User: What is the target, and where does the binder sit on it? The binder is a nanobody (VHH) of 116 residues.

Target sequence: MSKAPTFTLIHTQTKANWSLDQFAGKAVMLTFWTSWCPDSRVDLSYKQRLFQVMDQTKLHMLMINVTARERIEHIEAFVKDQGYSFPVLQDDGRTVYDAYGCKGVPTTVLLDRDHQIIATYGDQASFQEITTGLAPLIT

Starting nanobody: EVQLVESGGGLVQPGRSLTLSCAASGFTLSTRVAGWYRQAPGKQRELVAAILDVLLFYADSVKGRFTISRDNAKNSIYLQMNSLRPEDTALYYCAAQELPTPTIYWGQGTQVTVSS

Folding the sequences together gives this model.
């Protein structure tokens, strides 16, 4: 129904620019998070496992670190220490976070293959709610 | 103590079926990501099938032939393997992860050999 705002953000590990448009025609799951947030950490642990078991060609998972809300300047070491293997992008402060209307962290946004926003889940949503909304995108 | 125990492996002819079982003790599988991996000689361990909440995942090589299931009352997962092929020969491992922790618990493995 509503078209996802586009963005270009820096990938934390490679420092390359990643744009939402490079995933045109592909379903995308965005996650907005901060390293200090316990709910973000729990959510990312589920998503790391999802990333490891799912077919990466069916869904592109982009983890957007909300840098304006971070308490540490360099997130790269945290990502390495947690063993996260999914792509982590650095927000331009909170620009993309605000463009998606996020009300906190973690926030999960599901985009279909036309990059329409089909669901948004705040920090009160269970992982079961997220996987239920996700299932039609990857089946 | 956390323990995963696989059973049901064996030697079978091509085209036949086997059911693998994995019983968990020391934790509850219903709240975990659980699945089956396999490792053939000289190859890396690969995912065969997994359960993540309501989602089921299968490797392309087994889709349509293998079915993963979970029985919460028995704290177990199963792998129904139909239409077995020689290339399915491998050591099959049960694995589970209690989220949010990163620790993956592994069973000892059960051998499946498919040969005429």
């Amino acid at each position: 129904m509503s078209k996802a705002p586009t963005f270009t953000l820096i990938h934390t590990q490679t420092k390359a620019n990643w744009s939402l448009d490079q995933f045109a025609g592909k379903a995308v799951m965005l996650t907005f998070w901060t390293s200090w947030c316990p709910d973000s950490r729990v959510d990312l642990s589920y998503k790391q496992r999802l990333f490891q078991v799912m077919d990466q060609t069916k869904l592109h998972m982009l983890m957007i670190n909300v840098t304006a809300r971070e308490r540490i300047e360099h997130i790269e070491a945290f990502v390495k220490d947690q063993g996260y293997s999914f792509p982590v992008l650095q927000d331009d402060g909170r620009t993309v976070y605000d463009a998606y209307g996020c009300k906190g962290v973690p926030t999960t946004v599901l985009l279909d293959r036309d990059h329409q926003i089909i669901a948004t889940y705040g920090d009160q949503a269970s992982f079961q709610e997220i996987t239920t909304g996700l299932a039609p995108l990857i089946t | 103590e956390v323990q995963l125990v696989e059973s049901g492996g064996g030697l079978v002819q091509p085209g036949r079926s086997l059911t693998l079982s994995c019983a968990a003790s020391g934790f509850t599988l219903s709240t975990r990501v659980a699945g089956w991996y396999r490792q053939a000689p000289g190859k890396q361990r690969e995912l065969v099938a997994a359960i993540l909440d309501v989602l089921l995942f299968y490797a392309d090589s087994v889709k349509g032939r293998f079915t993963i299931s979970r029985d919460n009352a028995k704290n177990s997962i199963y792998l129904q393997m139909n239409s077995l092929r020689p290339e399915d020969t491998a050591l099959y491992y049960c694995a589970a992860q209690e989220l949010p922790t990163p620790t993956i618990y592994w069973g000892q493995g059960t051998q499946v050999t498919v040969s005429s």

Advisor: The target is a TlpA family protein disulfide reductase from Alkalicoccobacillus, possibly one domain of it. The modelled site is mostly helical and draws on two stretches, V42 to K58 and F127 to I138. Numbering is sequential along each chain, with no antibody scheme. All structures and outcomes here are computed, not measured by experiment.

User: In the first round, are the nanobody changes L99->K and P100->W likely to hurt the interaction?

Advisor: Yes, they likely hurt it, so the starting design remains the current lead. In CDR3, L99 rests against target S45 and Y46, and P100 against target V42. With lysine and tryptophan there, the nanobody cannot be placed reliably. Added charge or bulk may be responsible, but the pair does not separate them.

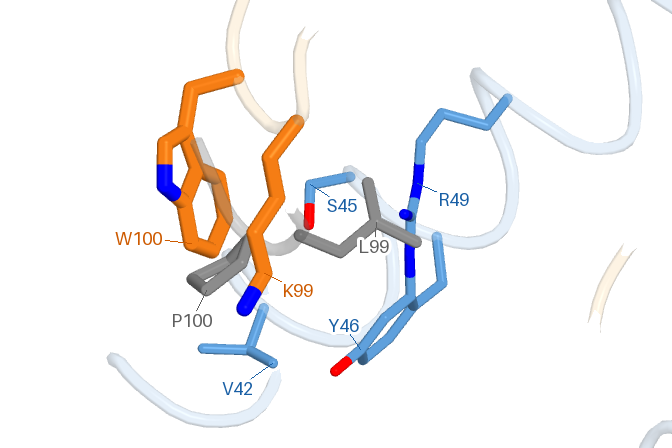
L99->K and P100->W beside target V42, S45, Y46 and R49, with old side chains gray, new ones orange and target residues blue. Each close-up shows one of several predicted models, with close polar atoms joined by dashes; the discussion ignores those that don't recur across predictions.

User: Are D53->F and P102->G expected to increase affinity?

Advisor: Yes, an increase is expected, and this becomes the current lead. In CDR2, D53 touches target Q128 and hydrogen-bonds to T131. Phenylalanine gives up that bond but touches both residues and reaches target F127, suggesting that a ring suits this patch. In CDR3, P102 has no lasting contact, while glycine grazes target R49. Binder L99 also gains R49, and P100 leaves target V42. Neither change can take sole credit.

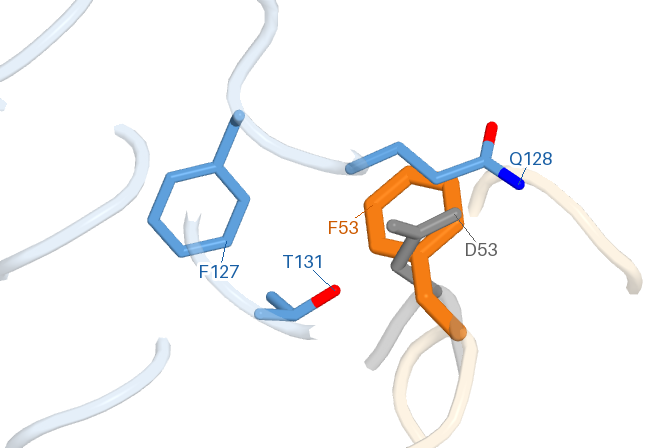
D53->F beside target F127, Q128 and T131.

User: Would you expect F53->Y and G102->A to destabilise the complex?

Advisor: Yes, it is likely destabilised, and both are dropped. Tyrosine meets the same target residues as phenylalanine: F127, Q128 and T131. Alanine loses glycine's faint touch on target R49, while binder Q97 gains a hydrogen bond to it. These small shifts do not explain the decline.

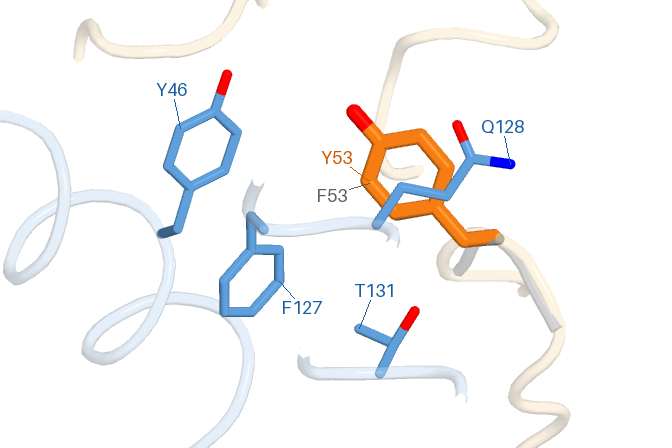
F53->Y beside target Y46, F127, Q128 and T131.

User: Tell me whether the variant with F53->L and L55->I gains or loses affinity.

Advisor: It is predicted to lose a great deal, so the current lead stays. In CDR2, F53 covers target F127, Q128 and T131, while L55 lies against the largely nonpolar patch of T131, L134, A135 and I138. The variant has no dependable placement. Losing the ring, or branching nearer the backbone at 55, could spoil the fit.

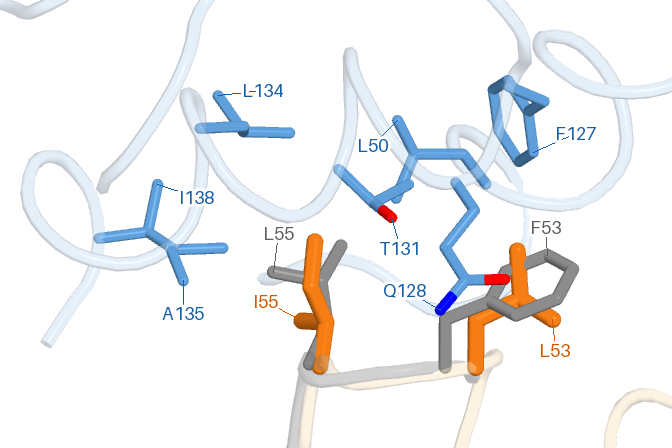
F53->L and L55->I beside target L50, F127, Q128, T131, L134, A135 and I138.

User: Is complex formation favoured or disfavoured by L55->F alone?

Advisor: Strongly disfavoured in the prediction, so leucine stays. Its packing along the target helix from T131 to I138 gives way to an uncertain binding arrangement. Being hydrophobic is evidently not enough here: the ring is probably too large or the wrong shape.

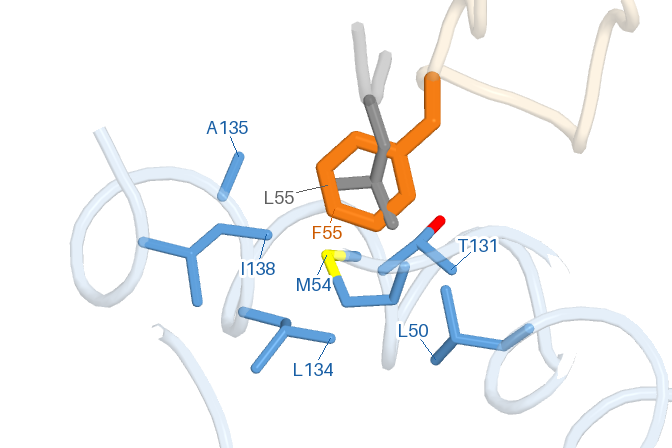
L55->F beside target L50, M54, T131, L134, A135 and I138.

User: Are V54->I and T101->I likely to hurt the interaction?

Advisor: Yes, they likely do, and neither is kept. In CDR2, isoleucine touches target T131 as valine does. In CDR3, T101 skims target R49, and isoleucine skims S45 as well. Binder F53 trades target T131 for Y46, and binder L55 loses target L134, although binder Q97 gains a hydrogen bond to R49. Disturbed CDR2 packing is a plausible cause.

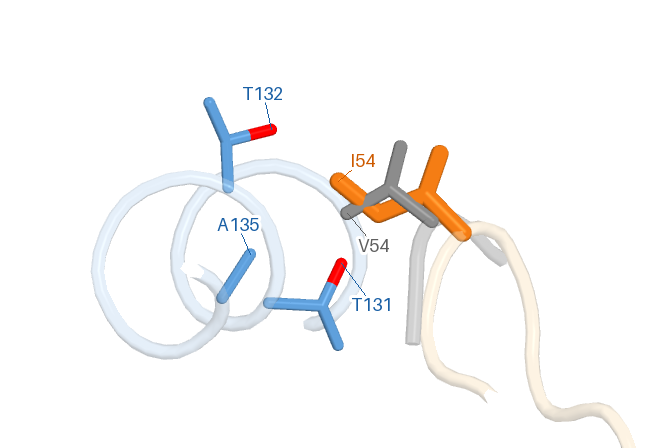
V54->I beside target T131, T132 and A135.

User: Are V33->K and Q97->L expected to raise affinity?

Advisor: No, a large decrease is expected, and the current lead stands. V33 in CDR1 sits against target V53, while Q97 in CDR3 lies along target R49 and hydrogen-bonds to Q52. No trustworthy arrangement emerges for the variant. Lysine brings charge to a nonpolar contact and leucine's side chain cannot hydrogen-bond, so either could contribute.

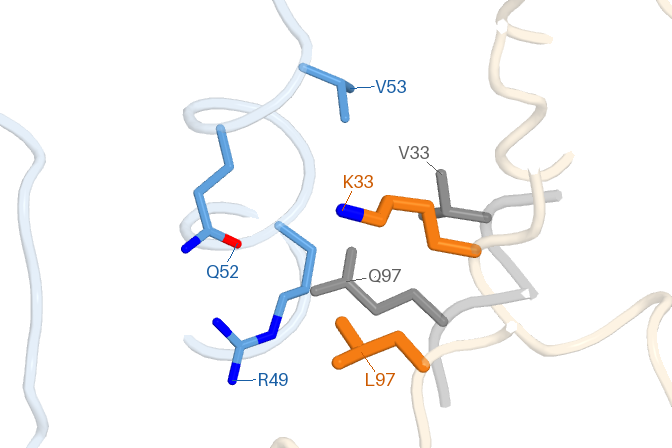
V33->K and Q97->L beside target R49, Q52 and V53.

User: Would you expect F53->Y with I104->R to destabilise the complex?

Advisor: No, it is likely stabilised greatly, and both changes enter the current lead. Tyrosine keeps target F127 and Q128 but loses T131. In CDR3, I104 has no persistent contact, whereas arginine just reaches target Q52. Binder P100 gains packing with target S45 and a backbone hydrogen bond to R49, while binder L55 loses target L134.

Tyrosine also appears in the unfavourable pairing with G102->A, so its partner change seems to matter. Arginine may help CDR3 settle, but it is not tested alone.

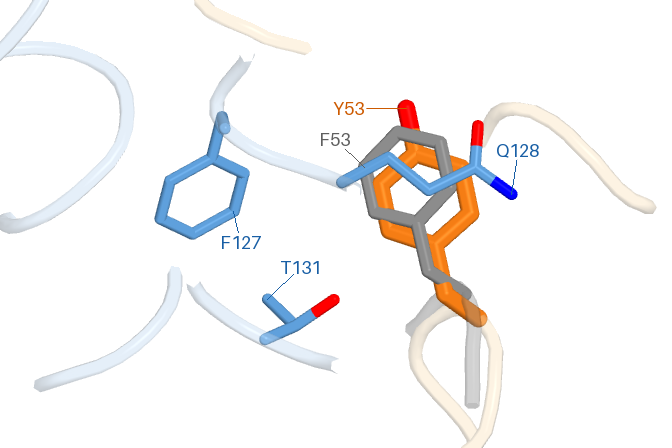
F53->Y beside target F127, Q128 and T131.

User: Does the variant with L99->K and G102->E gain or lose affinity?

Advisor: It loses heavily in the prediction and is set aside. Binder L99 nestles against target Y46 and R49, whereas lysine only brushes Y46. Glutamate loses glycine's light contact with R49. CDR2 gains some packing, but binder A50 leaves target V53, binder K63 loses its salt bridge to target D55, and binder Q97 its hydrogen bond to target Q52. Both variants with K99 fare worse, suggesting a preference for a nonpolar side chain.

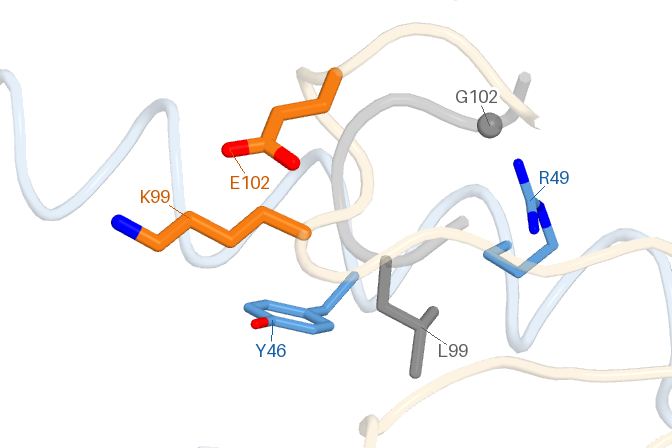
L99->K and G102->E beside target Y46 and R49.

User: Does P100->E favour or disfavour complex formation?

Advisor: Formation is predicted to be favoured, and E100 joins the current lead. Proline contacts target S45 and Y46, with a backbone hydrogen bond to R49. Glutamate only grazes V42, S45 and Y46, but binder L99 now makes a backbone bond to R49 and reaches target F127. Removing proline's constraint may let its neighbour sit better.

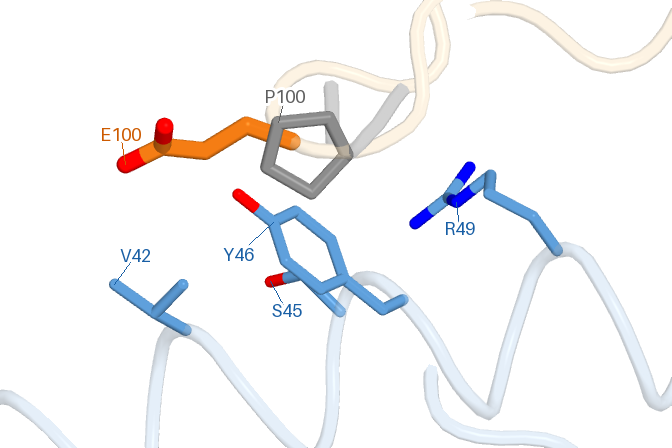
P100->E beside target V42, S45, Y46 and R49.

User: Are E100->S and G102->A likely to harm the interaction?

Advisor: No, it probably stays about the same, so the current lead is retained. Serine replaces glutamate's glancing contacts with a backbone hydrogen bond to target S45, and alanine skims target R49 as glycine does. The backbone bond of binder L99 moves from R49 to S45, while binder T101 forms one to R49. The loop seems to have comparable ways to bond to this helix.

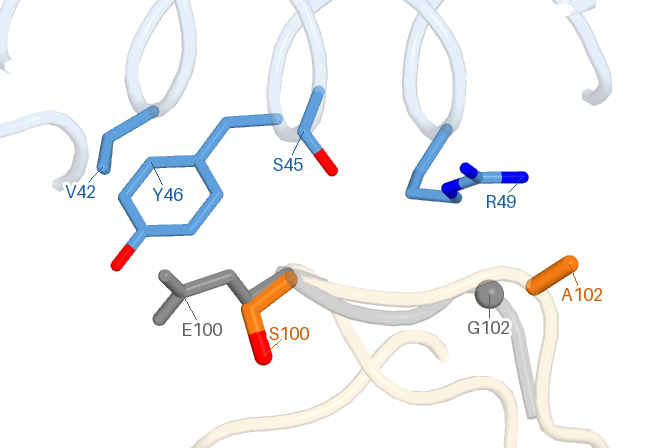
E100->S and G102->A beside target V42, S45, Y46 and R49.

User: Is E100->L expected to increase affinity?

Advisor: No, little change is expected, and E100 stays. Leucine rests more fully on target V42 and Y46 than glutamate does, without a clear benefit. Neither the negative charge nor closer packing appears decisive here.

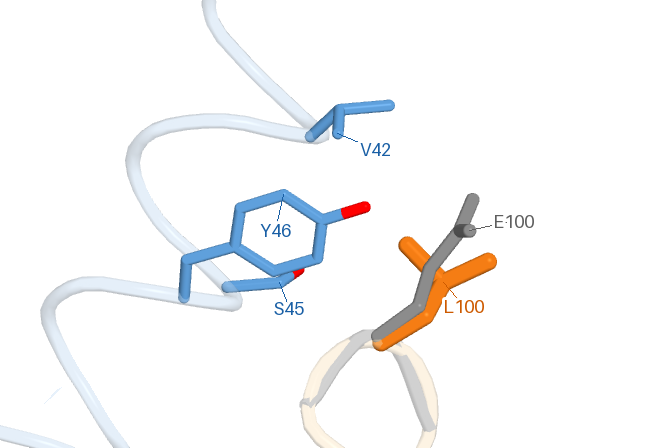
E100->L beside target V42, S45 and Y46.

User: Would you expect V33->Y and E98->Y to destabilise the complex?

Advisor: Yes, it is likely destabilised severely, so neither carries forward. Tyrosine at 33 keeps valine's contact with target V53. In CDR3, E98 lightly touches target R49, while its replacement finds no steady partner. Binder Q97 loses its packing with R49, though E100 gains packing and a hydrogen bond with target Y46. Crowding at 33 or lost charge attraction at 98 could be the cause.

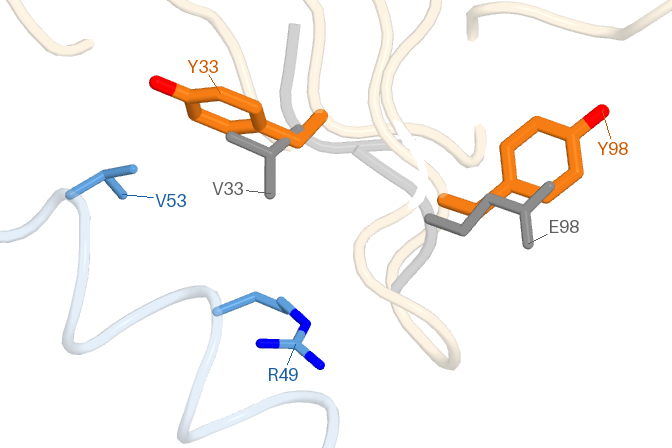
V33->Y and E98->Y beside target R49 and V53.

User: Tell me whether the G102->P variant gains or loses affinity.

Advisor: Neither; predicted affinity is about unchanged, and glycine stays. Both residues only brush target R49. Binder L99 loses target F127 and moves its backbone bond from R49 to S45, while binder E100 gains packing and a hydrogen bond with target Y46. Since restoring proline matters so little, D53->F may account for the earlier gain, although the surrounding sequence now differs.

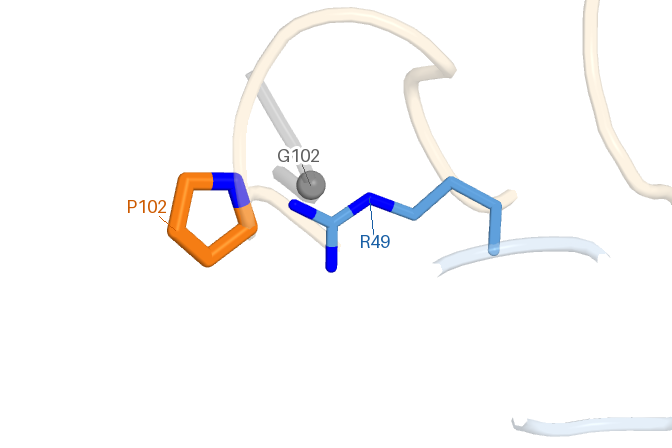
G102->P beside target R49.

User: Is complex formation favoured or disfavoured by L55->I and G102->E?

Advisor: Strongly disfavoured, by prediction, and the current lead holds. Isoleucine keeps target T131 and I138 but exchanges A135 for L134. Glutamate turns glycine's faint contact with target R49 into a salt bridge. Binder E100 and T101 gain hydrogen bonds to target Y46 and R49 respectively, while binder L99 loses target F127. The new polar contacts may not offset the altered packing. Each change also occurs in another poor pairing, so the blame cannot be assigned.

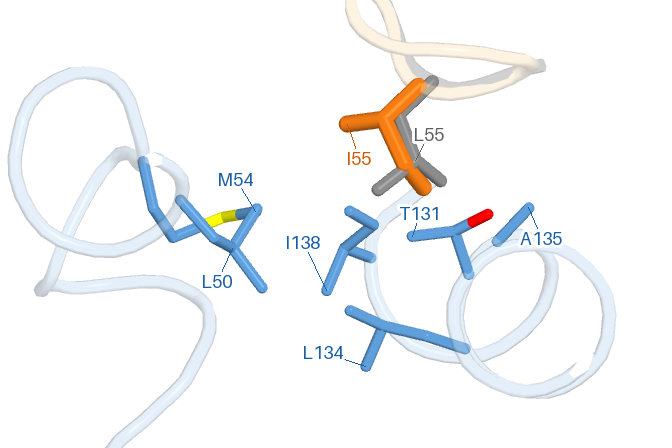
L55->I beside target L50, M54, T131, L134, A135 and I138.

User: Which design is best overall?

Advisor: The current lead from round ten, carrying D53->Y, P100->E, P102->G and I104->R relative to the start. It is predicted to bind far better than the starting design, with a confidently modelled interface.

Final sequence: EVQLVESGGGLVQPGRSLTLSCAASGFTLSTRVAGWYRQAPGKQRELVAAILYVLLFYADSVKGRFTISRDNAKNSIYLQMNSLRPEDTALYYCAAQELETGTRYWGQGTQVTVSS

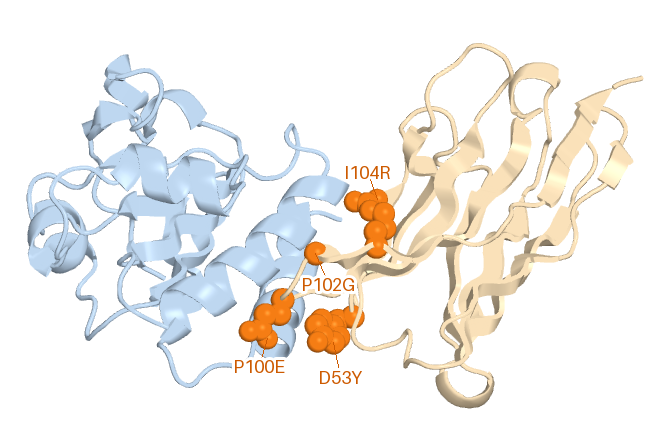
The whole final complex, with the target pale blue, the binder pale orange and side chains that differ from the start as orange spheres.

User: What does this target want from a binder?

Advisor: The predictions favour a largely hydrophobic face. Binder V33, L47, A50 and F57 gather around target V53, with F57 also meeting target L50 and M54, and binder L52 bridging target L50 and F127. They favour an aromatic residue at binder 53, where the final tyrosine meets target Q128 and T131, and leucine at binder 55 against target T131, A135 and I138.

In CDR3, they favour keeping Q97 against target R49 and Q52, and L99 against target Y46, R49 and F127. Binder 100 does better with glutamate than proline, and leucine or serine appears comparable. Position 102 accepts glycine or proline, and R104 belongs to a strongly favoured pair.

The clearest thing to avoid is phenylalanine at binder 55. On the weaker evidence of paired changes, the predictions also disfavour isoleucine at 55, lysine at 99, glutamate at 102, and lysine or tyrosine at 33. A new hydrogen bond or salt bridge does not by itself ensure better predicted binding.